# A nanobody against a DUF2493 protein, mutation by mutation

The target is a DUF2493 domain-containing protein from Bacillota, and the sequence used here may be just one domain of it. Its site spans helices, strands and a loop, and mixes hydrophobic side chains with polar and charged ones.

Target sequence: MKVAVIGSRSITNIDIERYLPKGITLLITGGAVGIDTIAEKYADRKRIKKQIFFPDYGRYGKSAPLMRNKLIVDNADIVIAIWDGVSTGTNYTVKYAERIGKPFELHIV

Starting nanobody (VHH): EVQLVESGGGLVQPGGSLTLSCAASGSTSNLDMMAWYRQAPGKKRELVAGIFRSGTRFYMDSVKGRFTISRDNAKNSVYLQMNSLRAEDTAVYYCAALDRRSVVFDYWGQGTLVTVSS

Computed backbone of the complex, before any changes:
Amino acid sequence: MKVAVIGSRSITNIDIERYLPKGITLLITGGAVGIDTIAEKYADRKRIKKQIFFPDYGRYGKSAPLMRNKLIVDNADIVIAIWDGVSTGTNYTVKYAERIGKPFELHIV
Amino acid sequence: EVQLVESGGGLVQPGGSLTLSCAASGSTSNLDMMAWYRQAPGKKRELVAGIFRSGTRFYMDSVKGRFTISRDNAKNSVYLQMNSLRAEDTAVYYCAALDRRSVVFDYWGQGTLVTVSS
């Protein structure tokens, strides 16, 4: 199962394992600070393959993080979002997943 | 052009229950996510629960299993059923709504006070 893990940059110190499904074959994230970094470290510890979509600022300028987030959602079987209740990037990504019918879970910490 | 009006706050004993209501009026056709935030004295406002127009729900961990959010799209209303209340749930509760074209909550109610005390 391809699992996207995304979330707020402000969240830097939590155990995300409790939010993750079993049977992850690929962990997808965006390379940002916060939840993205925690997810990368989790995948490394568990020897789970990673796919990281970095923003392409050269091509998209200030829209690069939002365009990257669409790619994350499109390539996932399920999106696990961990949100501080404030960050706009996580909100946008979850709204996009909901709009296109991608399975997702939203966890507020 | 959207107005949110909360109701249902009050004083309740620990272990008790309350139902908060929020009615939206005005230009409501583009509202998507609606949510409850709370703010206790001296603390930052925090997201408690939310619900998409589709009915998908989410909660902060400390209220999961105790609070239930629900929505009536025909009435443009959202409800928060709060059970097993604790002193730590004492706060002003705010209804918030988000336009489908936005990534921030643009509309806020005035708040309703919930006090959990013996």

Residues are numbered sequentially along each chain, without an antibody numbering scheme. However plausible they look, all structures and binding effects described here are predictions, not measurements.

In the starting model, the binder's CDR2 and nearby framework cover target strand residues W83, F104, L106 and I108, and CDR2 also reaches helix residues K95 and E98. CDR3 lies along target T88, N91, Y92 and K95. Each step mutates the template, meaning the best design so far, and is judged against it.

## Step 1: F52→Y

F52→Y, in CDR2, is strongly disfavored by the calculation. The phenylalanine rests against target K95, E98 and F104, where helix meets strand, while the tyrosine variant cannot be placed reliably. Only a hydroxyl is added, so this spot may lack room or a partner for a polar group.

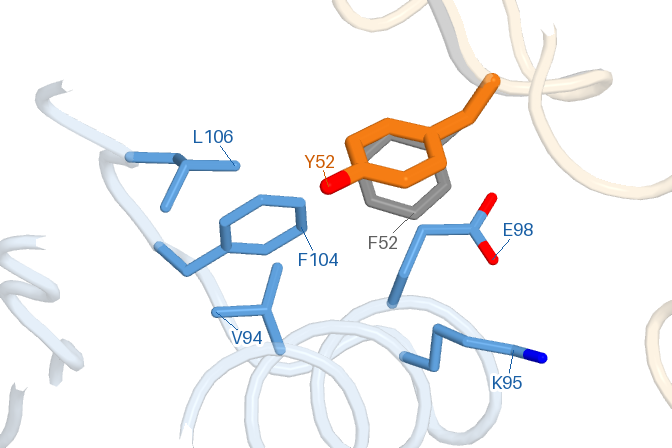
F52→Y laid onto the template's pose, with the old side chain in gray, the new in orange, and target V94, K95, E98, F104 and L106 in blue. Here and below, any dashes link polar atoms that lie close in one sampled model; some don't hold up in repeat predictions, and the text doesn't count them.

## Step 2: F58→I

By the score, F58→I is far inferior. This CDR2 ring lies across target W83, L106 and I108, and with isoleucine no dependable complex emerges. A smaller, branched side chain probably cannot span that hydrophobic patch.

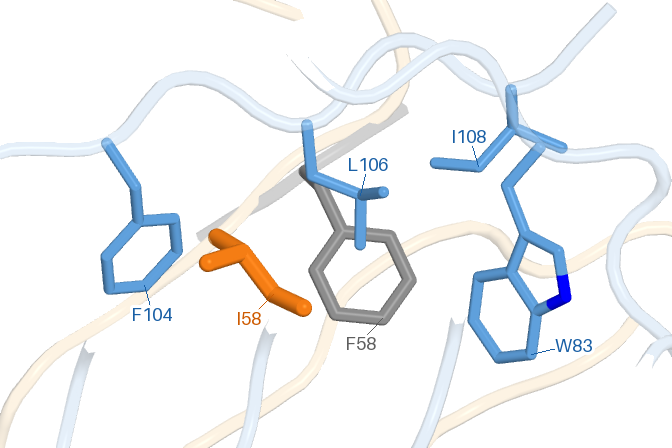
F58→I beside target W83, F104, L106 and I108.

## Step 3: F52→E

The calculation heavily disfavors F52→E. The ring that met target K95, E98 and F104 is gone, and the binding geometry becomes uncertain. Glutamate could pair with the lysine but would also face a like charge. Taken with tyrosine, it suggests a preference for a wholly nonpolar side chain.

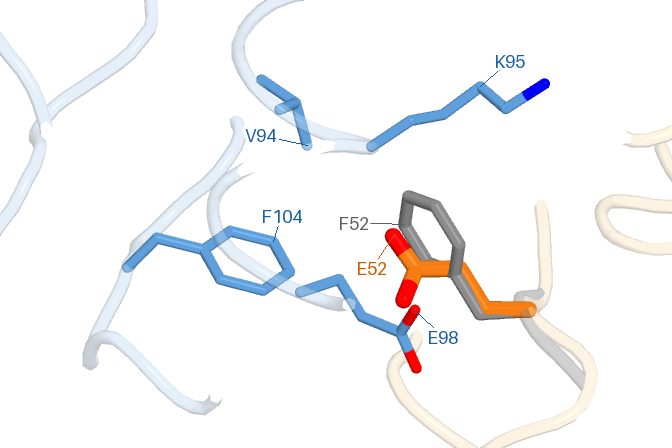
F52→E overlaid on the template's pose, among target V94, K95, E98 and F104.

## Step 4: F58→M

F58→M is much inferior by the score. Methionine is hydrophobic and flexible, yet it gives no trustworthy model of contact with target W83, L106 and I108. The breadth of the flat ring seems to matter as well as its nonpolar character.

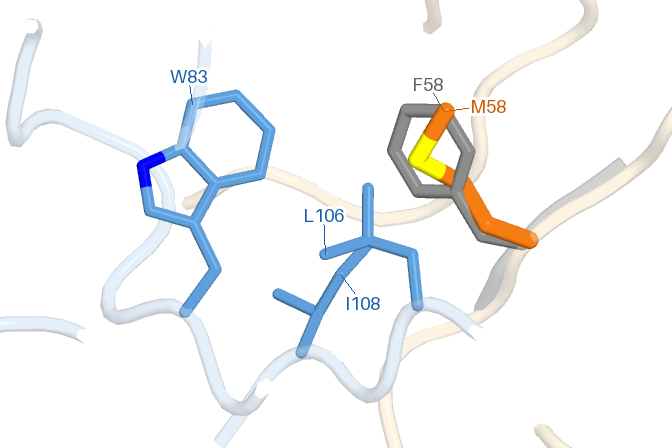
F58→M with target W83, L106 and I108.

## Step 5: F105→R

In CDR3, F105→R is sharply disfavored. The phenylalanine only grazes target W83, and the arginine variant has no well-defined placement. So slight a contact does not explain so large a loss.

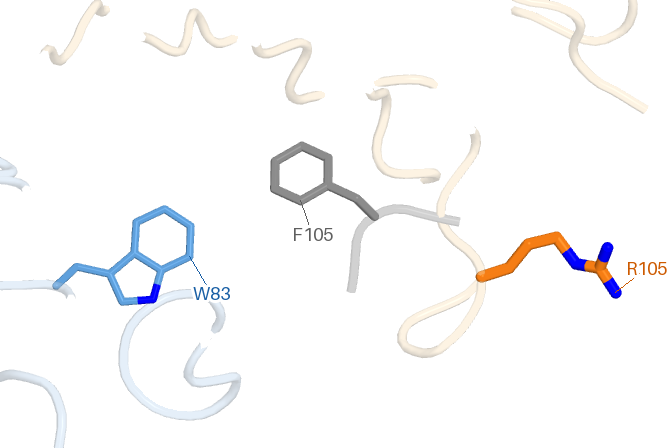
F105→R superimposed on the template's pose, near target W83.

## Step 6: S102→I

The score rates S102→I as far inferior. This CDR3 serine hydrogen-bonds to target K95 through its backbone, which isoleucine could in principle also do, but the variant's docking is unreliable. A bulky, branched side chain may disturb the loop shape that presents the backbone.

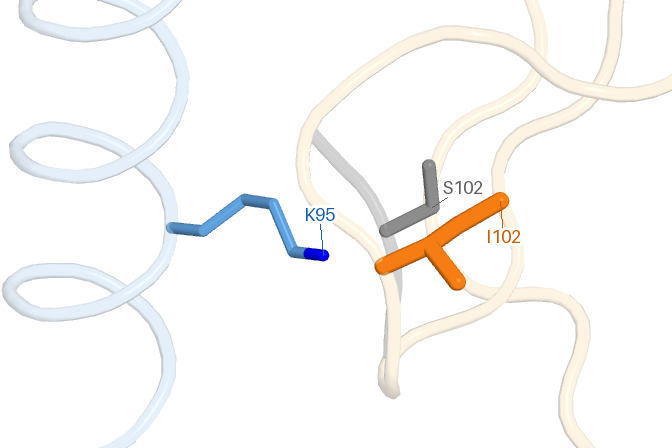
S102→I next to target K95.

## Step 7: S54→R

S54→R is about level with the template by the score and is not carried forward. The CDR2 serine hydrogen-bonds to target E98. Arginine lies against E98, bonds to it through its own backbone, and also bonds to the target backbone at E98 and R99. Elsewhere, binder D32 gains a salt bridge with target K95, and binder F52 reaches target L106. Extra contacts, then, need not mean better predicted binding.

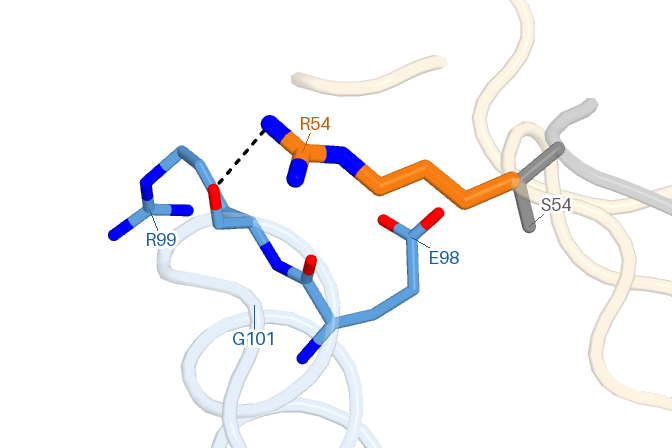
S54→R with target E98, R99 and G101.

## Step 8: V103→L

The calculation is essentially indifferent to V103→L, so valine stays. Both residues sit against target T88 and Y92 and make a backbone hydrogen bond to N91. This CDR3 position appears to have room for an extra carbon without profiting from it.

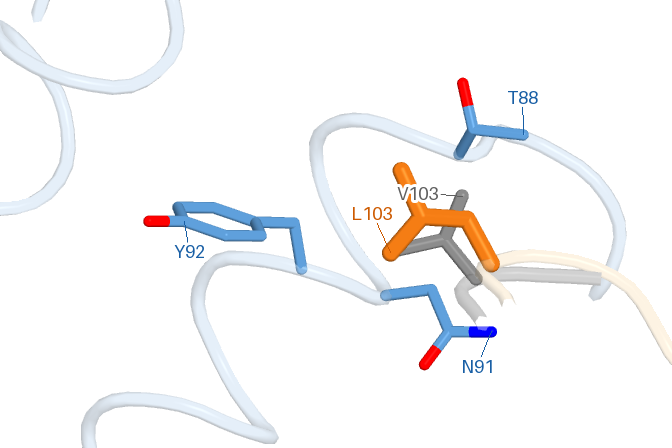
V103→L beside target T88, N91 and Y92.

## Step 9: Y59→L

Y59→L is inferior by the score. The CDR2 tyrosine makes only glancing contact with target I108, and the leucine variant's position is uncertain. The contacts offer little explanation, though tyrosine might support its binder neighbors F58 and M60, which both touch I108.

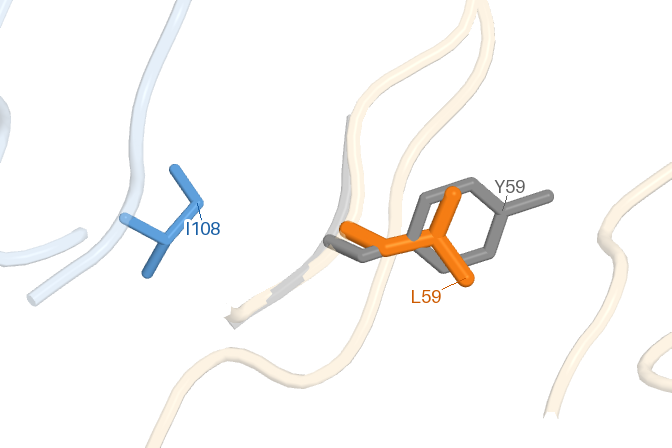
Y59→L near target I108.

## Step 10: S54→F

S54→F is strongly disfavored by the calculation. It removes the hydroxyl from a residue that hydrogen-bonds to target E98, and no credible arrangement results. Since the long arginine is tolerated, the likelier problem is a rigid, nonpolar ring beside a carboxylate.

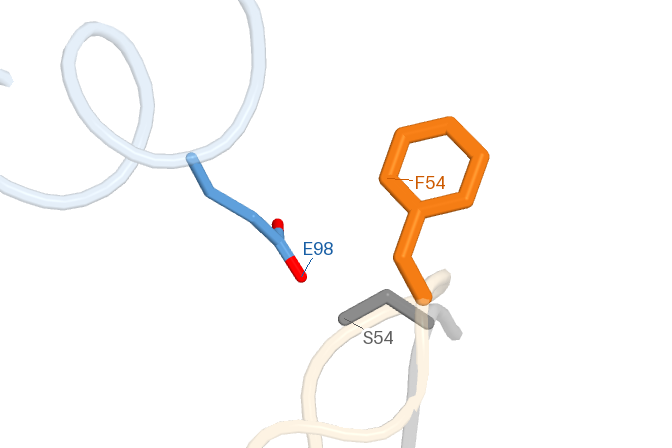
S54→F next to target E98.

## Step 11: V103→T

With V103→T, the design is inferior by the score. Threonine has nearly the shape of valine but brings a hydroxyl to a side chain that lay against target T88 and Y92. The variant's model is too uncertain to show what goes amiss.

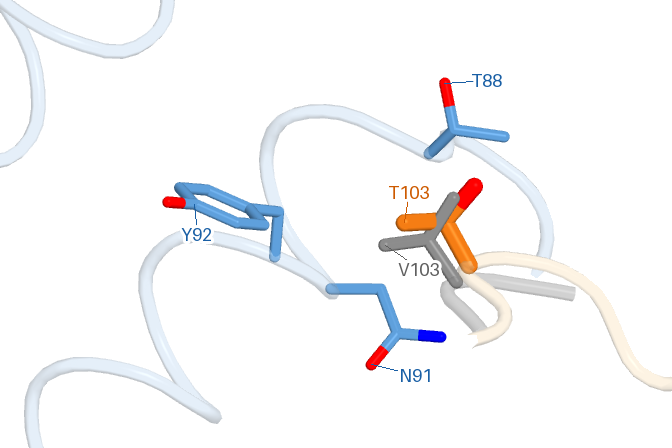
V103→T among target T88, N91 and Y92.

## Step 12: D32→W

The calculation disfavors D32→W by a wide margin. This CDR1 aspartate sits near the like charge of target E98. Tryptophan removes that repulsion, yet the binder no longer docks convincingly. Perhaps the indole is too large for the space beside the helix.

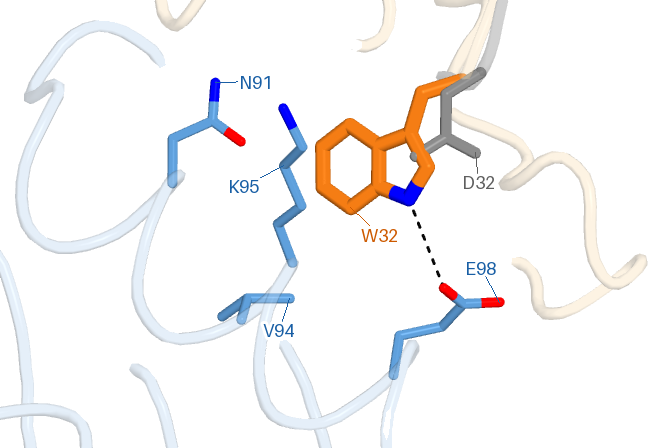
D32→W with target N91, V94, K95 and E98.

## Step 13: F105→I

F105→I is far inferior by the score, and the starting design remains the template. The ring's light touch on target W83 again gives way to an unresolved placement. As both charged and aliphatic replacements fare badly, the ring may help hold CDR3 in shape.

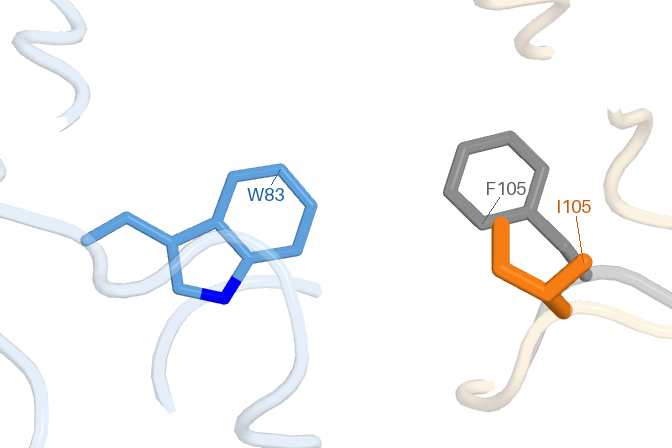
F105→I near target W83.

## Step 14: L98→Q

L98→Q is strongly favored by the calculation, and this variant becomes the template. In CDR3, leucine simply leans on target K95, whereas glutamine keeps that contact and adds a hydrogen bond. Binder M33 also comes to rest on K95, and binder V103 on target N91.

Lysine has a hydrocarbon stem and a charged tip, and glutamine can suit both. Its amide probably complements the backbone groups of binder D99, R100 and S102, which already bond to the same lysine.

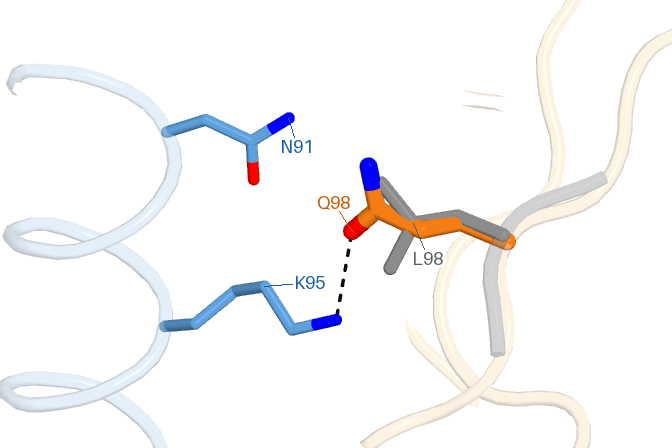
L98→Q beside target N91 and K95.

## Step 15: S54→N

Against the new template, S54→N is inferior by the score. Asparagine touches target E98 but loses serine's hydrogen bond, and new contacts from binder F52 to target V94 and L106 do not compensate. Serine and arginine both hydrogen-bond with E98, which suggests that such a bond is what this position contributes.

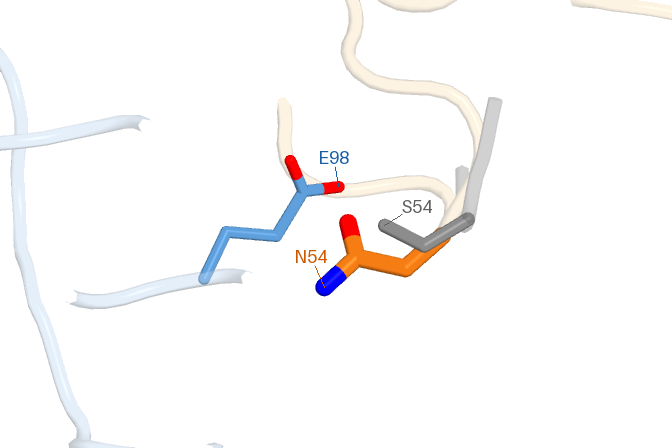
S54→N with target E98.

## Step 16: T56→Y

T56→Y is superior by the score and joins L98→Q in the template. Like threonine, the tyrosine in CDR2 contacts target F104, but it also hydrogen-bonds to the backbone of target L106. Binder M33 gains contact with target W83 as well. The longer side chain likely helps by carrying its hydroxyl to the strand while its ring maintains the packing.

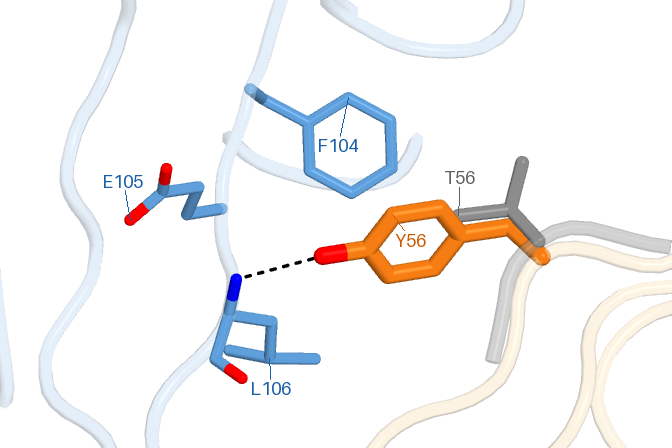
T56→Y alongside target F104, E105 and L106.

## Step 17: F58→M

Repeated on the L98→Q + T56→Y template, F58→M is again heavily disfavored. This time the contacts can be read: methionine still meets target L106 and I108 but no longer W83, and binder V103 loses its packing against target N91. This supports the inference that the ring serves to cover the whole patch.

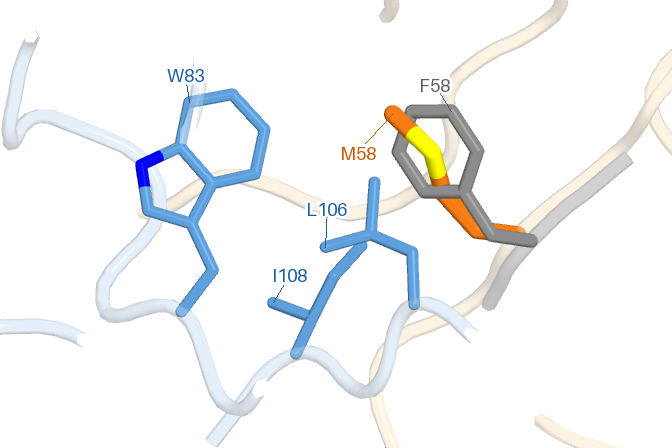
F58→M among target W83, L106 and I108.

## Step 18: R100→K

R100→K leaves the score about unchanged and is not kept. Either residue hydrogen-bonds to target K95 through its backbone, so exchanging one long, positive side chain for another plausibly matters little.

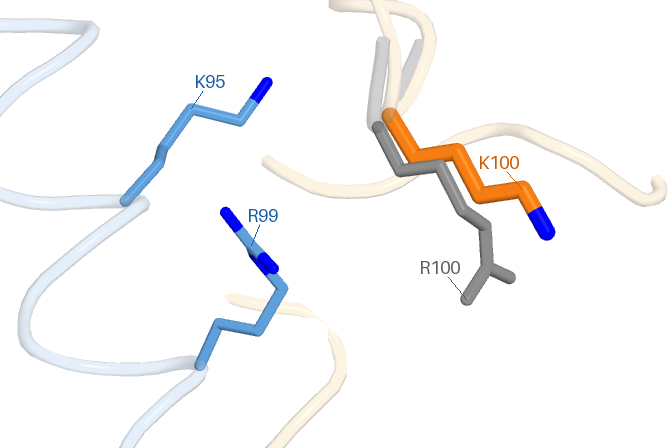
R100→K near target K95 and R99.

## Step 19: V103→N

The calculation neither favors nor disfavors V103→N, and valine is retained. Asparagine preserves the contacts with target T88 and Y92 and the backbone bond to N91, though it stops packing against N91. Polarity alone therefore seems not to explain threonine's poorer result, although that mutation is made on a different template.

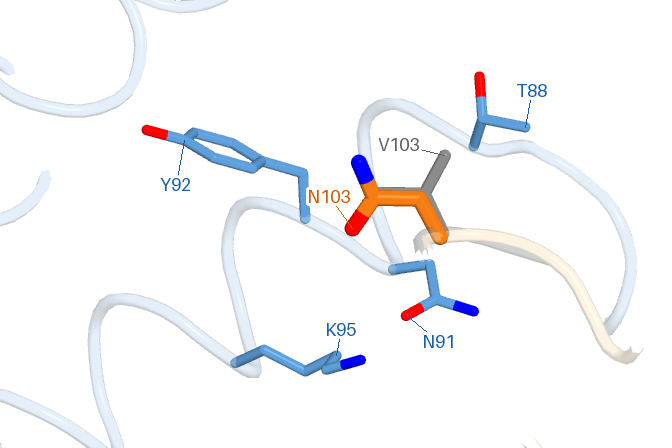
V103→N with target T88, N91, Y92 and K95.

## The resulting design: L98→Q + T56→Y

The best design carries L98→Q + T56→Y. It is far superior to the start by the score, and its interface is predicted with moderate confidence.

Final sequence: EVQLVESGGGLVQPGGSLTLSCAASGSTSNLDMMAWYRQAPGKKRELVAGIFRSGYRFYMDSVKGRFTISRDNAKNSVYLQMNSLRAEDTAVYYCAAQDRRSVVFDYWGQGTLVTVSS

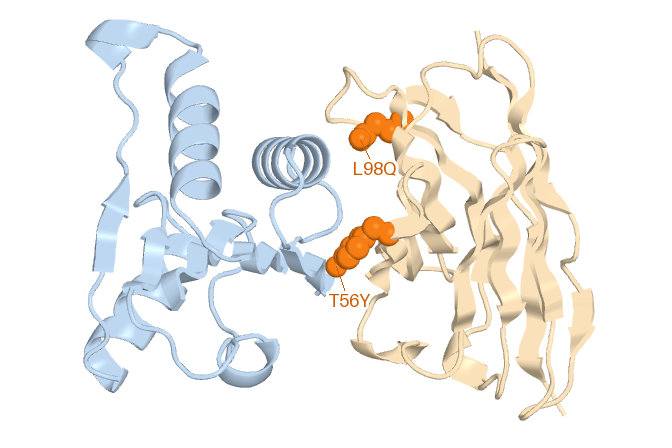
The whole final complex, with the target in pale blue, the binder in pale orange, and the side chains from L98→Q + T56→Y as orange spheres.

## What this target wants from a binder

On the helix, the predictions favor surrounding target K95 with hydrogen-bond partners: glutamine at binder position 98 and the CDR3 backbone at 99, 100 and 102. Binder position 54 does best with a residue that bonds to target E98, as serine and arginine do. Binder position 100 accepts lysine, and 103 accepts leucine or asparagine, though threonine is disfavored.

On the strands, the predictions favor aromatic binder residues: F52 between helix and strand, F58 across target W83, L106 and I108, and Y56 reaching the target backbone at L106. Binder framework residues also take part, although none is varied here: Y37 bonds to target G85, L47 and M60 touch target I108, and D61 pairs with target R18 and Y19.

The changes to avoid, by the calculation, are polar groups at binder position 52, aliphatic replacements at 58, phenylalanine or asparagine at 54, tryptophan at 32 and isoleucine at 102. Binder Y59 and F105 are also best kept, even though they hardly meet the target in the model.